Student: The target is a cupin domain-containing protein from a Deltaproteobacteria bacterium.

Target sequence: MELFQDLRSADFENIAPGVRRFVFTLERVMLAYFQLEPGARIAMHSHPHEQVGILIEGRTLWRMGGQERLLEAPALYRVPSGEPHEVEVVGDHRVLVMDAFSPIREDFLSSETPPYMK

Starting binder: MELELIERVPAEDAERYFDEVGMPYIPELREGEPPYIYFEKRYYSVILRGDYVDVYLIVDGSVVMM

This is the structural model for those sequences.
């Protein structure tokens, strides 16, 4: 298991047009770093994992909890278990976020054994 | 994306149905752009169709979540 990772050399996965992800995880806590290009949108969705995150760069429009909120970096956000949310990149600036999940997002892992399991 | 219909419920009963099966609450359903749900290691899509809500299991295809 790699204990340290330089994000500049990290192998980001393209998961949709304009959406790239890098996962850095232990058994019970996961970080997911997302790069979103202008025009990217993550449709309304929910998951049981609790989520906190930080908008590091750019601007996003959130729809969550019956609210619509424009966030500008730096900003924090949190998603309770099962809370539906939708996120859209606003403007011409790319977005960088880092999300923390617990339990880990097993749906972000390939069918391979996770690196923290032996 | 391939979908399998697993349940059709009256729209007035949808919230009760989701509570009974333990799925997360869906705040506002929109036509043409159904919410996606990751639940018990599966992906679902929920679609409002007039007086009914259809619940689909996503059996193949990409779902992007954050």
């Amino acid at each position: 298991m790699e204990l340290f990772q330089d994000l500049r050399s990290a192998d980001f996965e393209n998961i949709a047009p304009g959406v790239r992800r890098f996962v850095f995880t232990l058994e019970r806590v996961m970080l997911a770093y997302f790069q979103l290009e202008p025009g990217a949108r993550i449709a309304m969705h929910s998951h049981p994992h609790e989520q906190v995150g930080i908008l590091i760069e750019g601007r996003t429009l959130w729809r969550m909890g019956g609210q619509e909120r424009l966030l500008e970096a730096p900003a924090l956000y949190r998603v309770p278990s099962g809370e539906p949310h939708e996120v859209e990149v606003v403007g011409d600036h790319r977005v960088l976020v880092m999300d923390a999940f617990s339990p880990i997002r097993e749906d972000f892992l390939s069918s391979e054994t996770p690196p923290y399991m032996k | 994306m391939e979908l399998e219909l697993i349940e059709r419920v009256p729209a007035e009963d949808a919230e009760r149905y989701f509570d009974e099966v333990g799925m997360p609450y869906i705040p506002e359903l929109r036509e043409g752009e159904p919410p996606y749900i990751y639940f018990e290691k599966r992906y679902y899509s929920v679609i409002l169709r007039g007086d009914y809500v259809d619940v689909y299991l996503i059996v193949d295809g990409s779902v992007v979540m954050m």

Every structure and binding outcome here is predicted, and none is measured.

For the first trial, would a P35A variant be expected to outbind the starting design?

Tutor: Most likely, by a wide margin, so it becomes the current lead. Both proline and alanine rest against target Met44, so contacts don't explain the gain. Position 35 lies in the binder's second strand, which pairs with the target's backbone, and removing proline's rigid ring may ease that pairing.

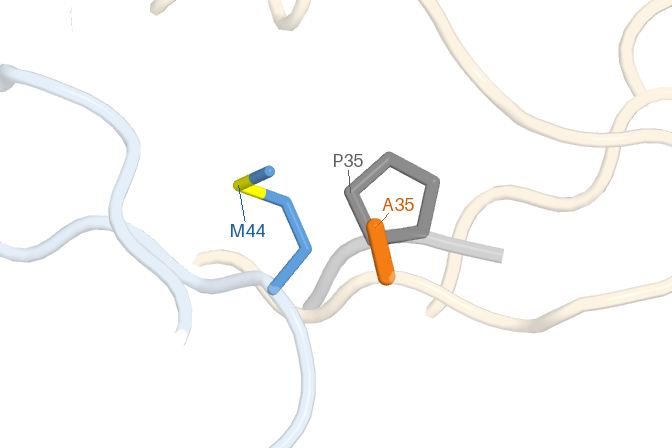
P35A beside target Met44, with the old side chain gray, the new one orange and target residues blue. In every panel, a dashed line is a polar contact in that particular model; the text follows the consensus of the predictions, so the two can differ.

Student: Is predicted binding better or worse after A35Q?

Tutor: Worse, so alanine stays. Glutamine still meets target Met44, but a long polar side chain may suit that greasy neighbor less well.

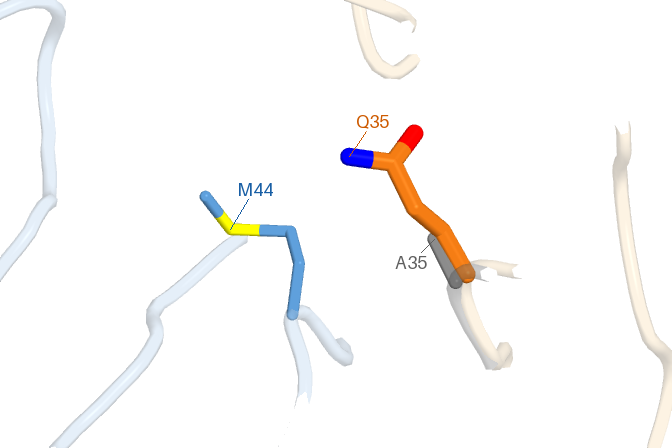
A35Q beside target Met44.

Student: Consider E28Q. Does it raise, lower or preserve predicted binding?

Tutor: Preserves it, and the current lead stands. Binder loop residue Glu28 grazes target Gly66, while glutamine grazes Arg63 too. Such light contact seems to count for little.

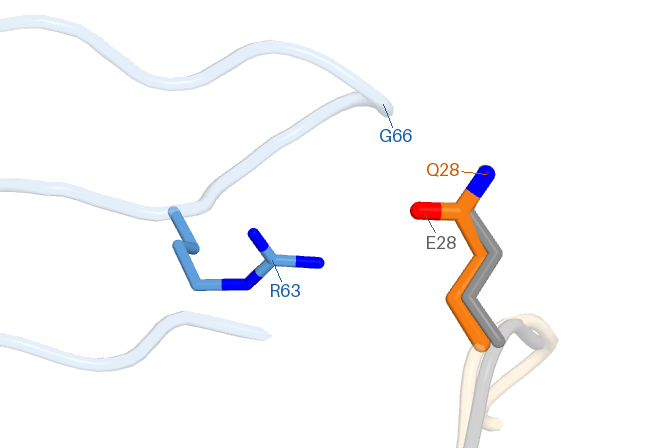
E28Q with target Arg63 and Gly66.

Student: Good or bad for modelled binding: Y38K?

Tutor: Very bad, and it is dropped. Tyr38, in the binder's second strand, makes backbone hydrogen bonds with target Ser46, lies against His47, Pro48, His49, Glu106 and Asp107, and hydrogen-bonds to Glu106. With lysine, the binder cannot be placed reliably. Despite the nearby acids, a positive charge apparently cannot substitute for the ring.

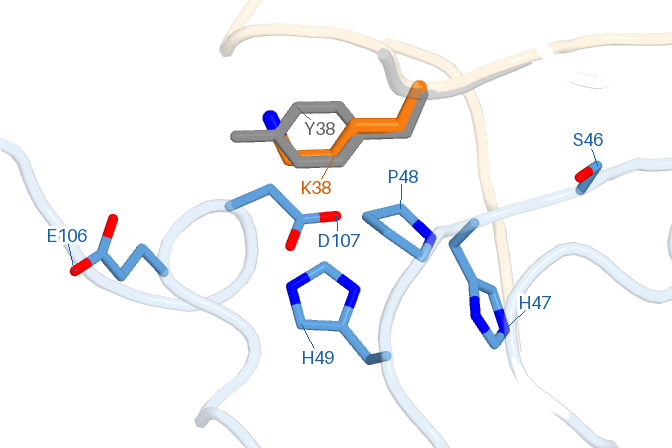
Y38K with target Ser46, His47, Pro48, His49, Glu106 and Asp107.

Student: Would E33Y+Y38W be expected to beat the current lead?

Tutor: Probably not; it falls short. Binder loop residue 33 trades its salt bridge to target Arg41 for a glancing touch. Trp38 keeps most of tyrosine's contacts but loses Glu106, hydrogen bond included. Either loss could be responsible.

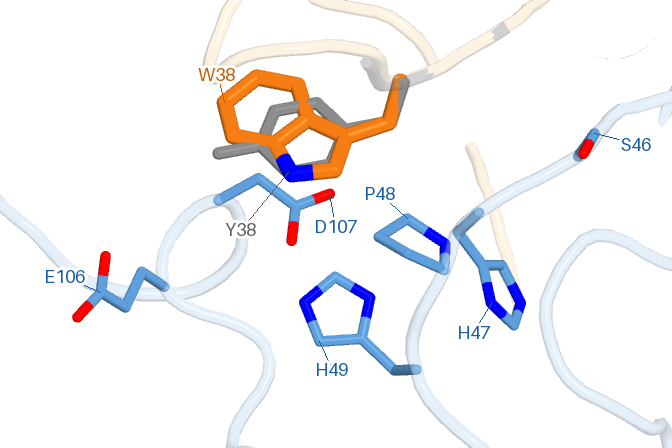
Y38W with target Ser46, His47, Pro48, His49, Glu106 and Asp107.

Student: Should the modelled binder hold better or worse after E28D+Y36K?

Tutor: Neither, so the current lead stays. Asp28 gains a backbone hydrogen bond with target Arg63, and binder Met65 reaches target His47. Lys36 loses tyrosine's contact with target Ala43 but keeps the backbone pairing with Met44 and Ser46. The backbone may matter most there, though gains could be masking a loss.

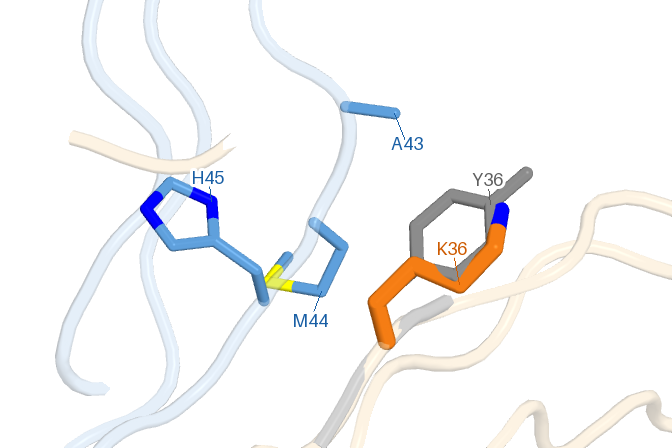
Y36K with target Ala43, Met44 and His45.

Student: Take E33K+M66E. Does predicted binding rise, fall or hold?

Tutor: It holds, but the pose shifts, and neither replacement is kept. Lys33 forms a salt bridge with target Glu86 and now faces a like charge in Arg41. The binder's terminal Met66 nestles against target Phe34, Leu36 and Ile42, with backbone hydrogen bonds to His45, His47 and His85; glutamate loses all this. Binder Val64 and Met65 also let go, while Tyr36 and Tyr43 reach the target's Pro114 to Tyr116 stretch. Those new contacts may compensate.

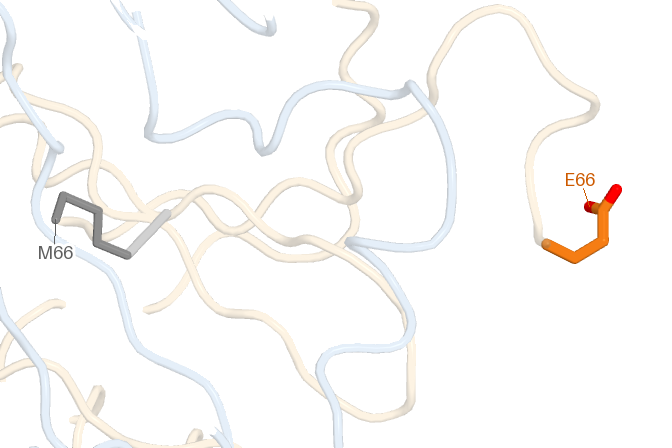
M66E, with the old binder laid onto the new pose and no target residue close enough to draw.

Student: Is Y25M good or bad in the predictions?

Tutor: Neither, so Tyr25 stays. Both side chains only brush target Pro84 from a binder loop, suggesting the ring contributes little.

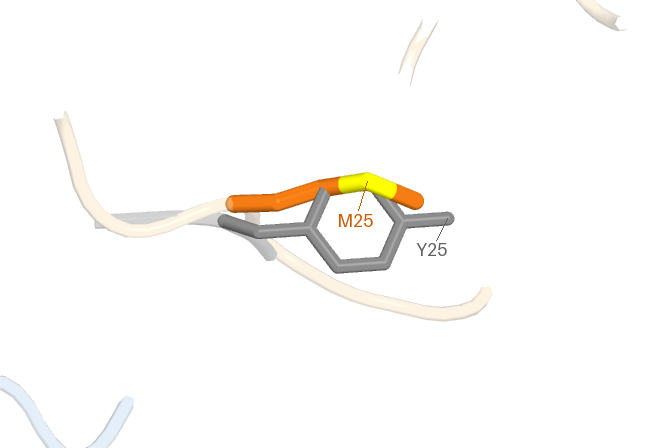
Y25M, with no target residue close enough to draw.

Student: If E33D+M65Q were built, should it outbind the current lead?

Tutor: Most likely, yes, and it becomes the current lead. Asp33 keeps the salt bridge to target Arg41 and remains near Glu86's like charge. In the binder's tail, Gln65 retains methionine's contact with target His45 and adds hydrogen bonds to Arg105 and the Ser46 backbone. Its amide is a plausible cause, though the two replacements aren't separated.

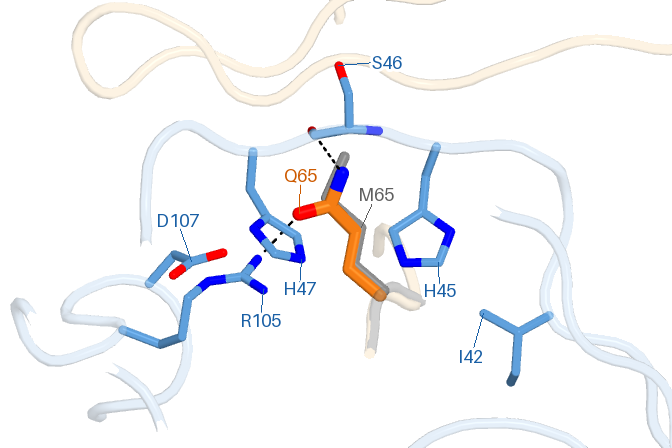
M65Q with target Ile42, His45, Ser46, His47, Arg105 and Asp107.

Student: Better or worse predicted binding after A35V?

Tutor: Worse, apparently, so alanine remains. Valine still touches target Met44. Binder Lys41 gains a salt bridge to target Glu106, while binder Val64 loses target Ile15. With proline, glutamine and valine all trailing alanine, small size seems to matter here.

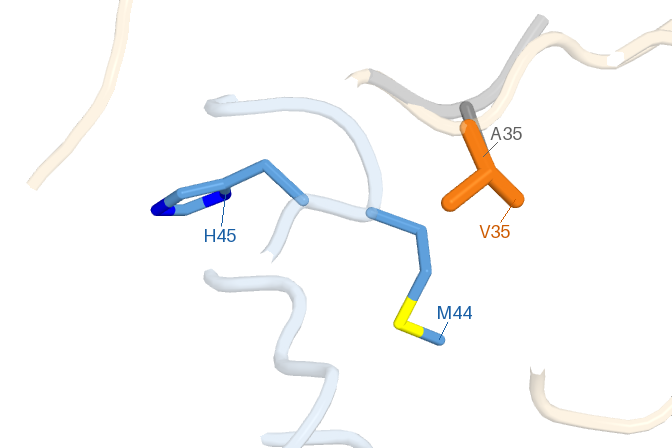
A35V with target Met44 and His45.

Student: Consider E28N+S62P. What happens to modelled binding?

Tutor: It rises, and both enter the current lead. Asn28 skims target Arg63 instead of Gly66, and neither serine nor proline at 62 holds a lasting target contact. The contacts don't explain this gain. Proline might stiffen the loop leading into the binder's tail, but neither replacement can be credited alone.

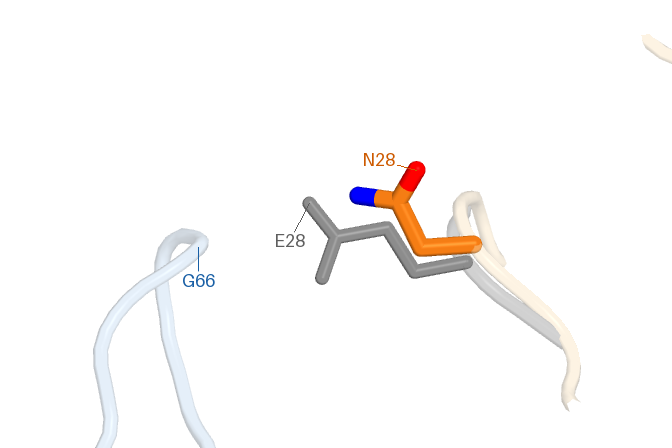
E28N with target Gly66.

Student: Good or bad for predicted binding: D19E+V59L?

Tutor: Neither, so the current lead is unchanged. These conservative replacements, in the binder's helix and fourth strand, make no persistent target contact before or after.

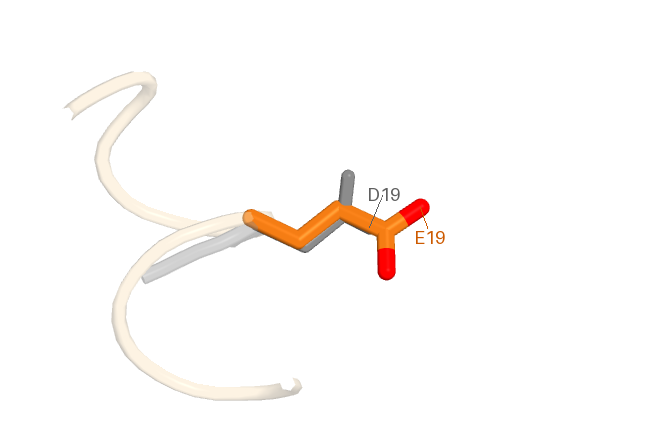
D19E, with no target residue close enough to draw.

Student: Would an I6L+I26N variant be predicted to beat the current lead?

Tutor: Probably not; it would fall short. Position 6, in the binder's first strand, stays clear of the target. Loop residue 26 leans on target Pro84 as either isoleucine or asparagine, and binder Pro24 gains contact with target Gly82. A polar amide may be a poorer partner for Pro84's ring.

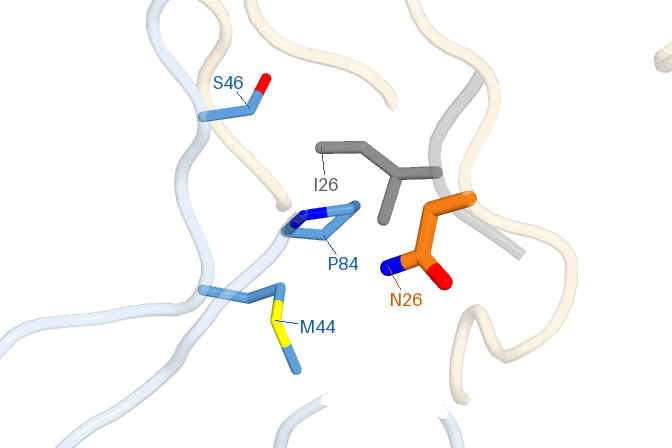
I26N with target Met44, Ser46 and Pro84.

Student: And is predicted binding better or worse with I26N alone?

Tutor: Worse, so this replacement is enough to cause a setback, and Ile26 stays. Contact with target Pro84 persists and binder Pro24 again meets target Gly82, but binder Val64 loses target Ile15. Position 26 appears to prefer a hydrophobic side chain.

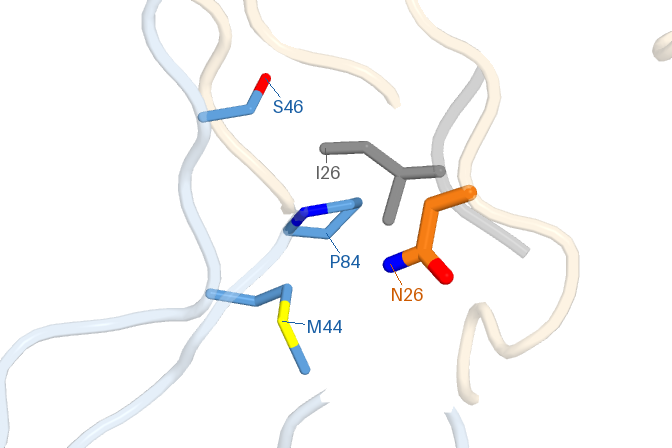
I26N alone, with target Met44, Ser46 and Pro84.

Student: Consider V64W. Does it raise, lower or preserve computed binding?

Tutor: Lowers it, so valine remains. Val64 in the binder's tail sits against target Ile15. Tryptophan meets Ile42 instead, and binder Ile26 picks up target Met44. The bulky ring may disturb how the tail settles.

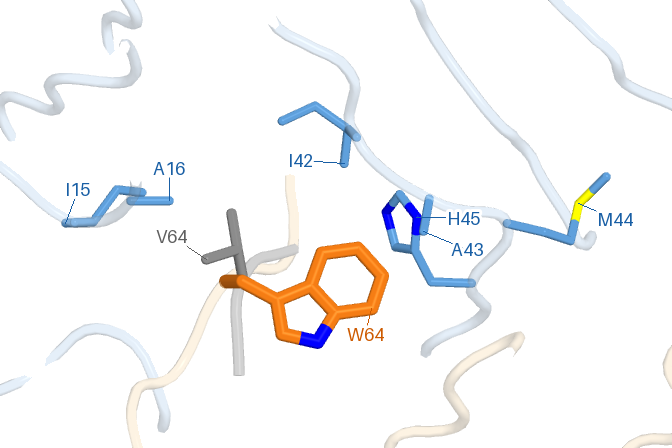
V64W with target Ile15, Ala16, Ile42, Ala43, Met44 and His45.

Student: Is I26N+K41R good or bad for modelled binding?

Tutor: Bad, and it is set aside. Binder loop residue 41 only skims target Glu106, whether lysine or arginine. Asn26 still meets target Pro84, and binder Pro24 gains target Gly82. The decline resembles that with I26N alone.

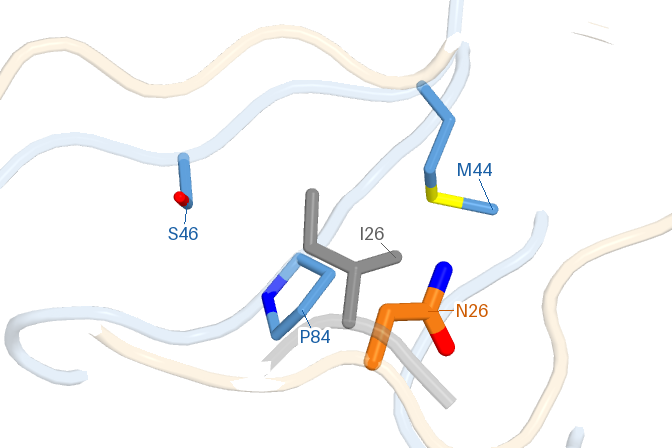
I26N from I26N+K41R, with target Met44, Ser46 and Pro84.

Student: Assuming I26N+R49N were built, should it outbind the current lead?

Tutor: Probably not; it is predicted to be weaker. Position 49, in the binder's third strand, has no stable target contact either way. Asn26 and Pro24 make the same contacts as in the previous trial, and losing isoleucine again seems the likely cause.

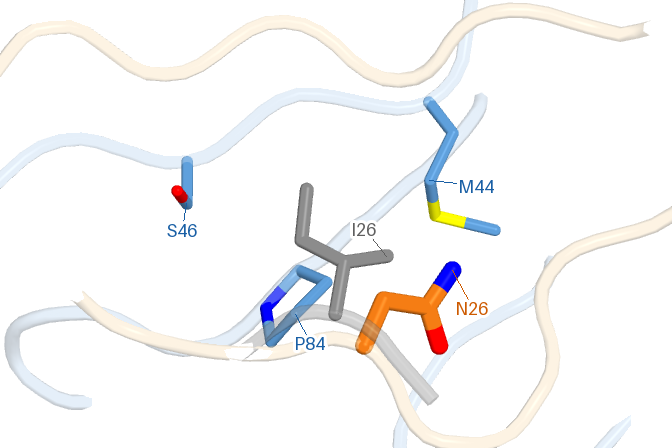
I26N from I26N+R49N, with target Met44, Ser46 and Pro84.

Student: Which design comes out best overall?

Tutor: The one carrying E28N+E33D+P35A+S62P+M65Q. It is predicted to bind far better than the start, with a confidently modelled interface.

Final binder: MELELIERVPAEDAERYFDEVGMPYIPNLREGDPAYIYFEKRYYSVILRGDYVDVYLIVDGPVVQM

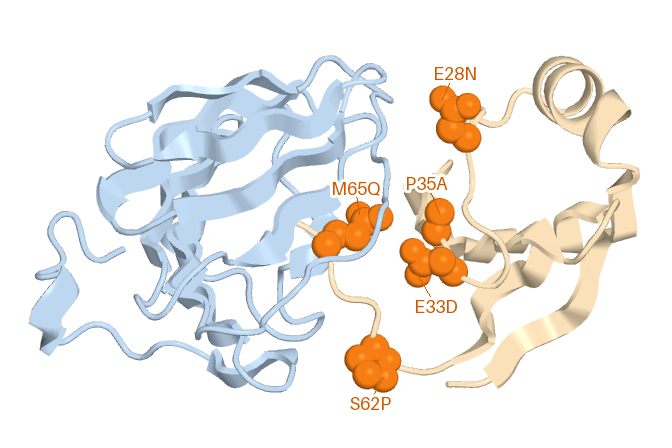
The final complex, with the target pale blue, the binder pale orange and side chains that differ from the start as orange spheres.

Student: What does this target want from a binder?

Tutor: The predictions favor a strand whose backbone pairs with target Met44 and Ser46. It does best with a small alanine at binder position 35 and tyrosine at 38, lying against target His47, His49, Glu106 and Asp107. The side chain at 36 appears more flexible in its requirements.

In the favored tail, compact Val64 meets target Ile15, Gln65 hydrogen-bonds to target Ser46 and Arg105, and Met66 lies among target Phe34, Leu36 and Ile42. Elsewhere, the predictions favor hydrophobic Ile26 against target Pro84 and are consistent with an acid at 33 facing target Arg41. Binder Arg30 forms a salt bridge with target Glu86, and binder Tyr43 hydrogen-bonds to target Asp107, though neither is varied.

The predictions argue against lysine at 38 above all, and against proline, glutamine or valine at 35, asparagine at 26 and tryptophan at 64.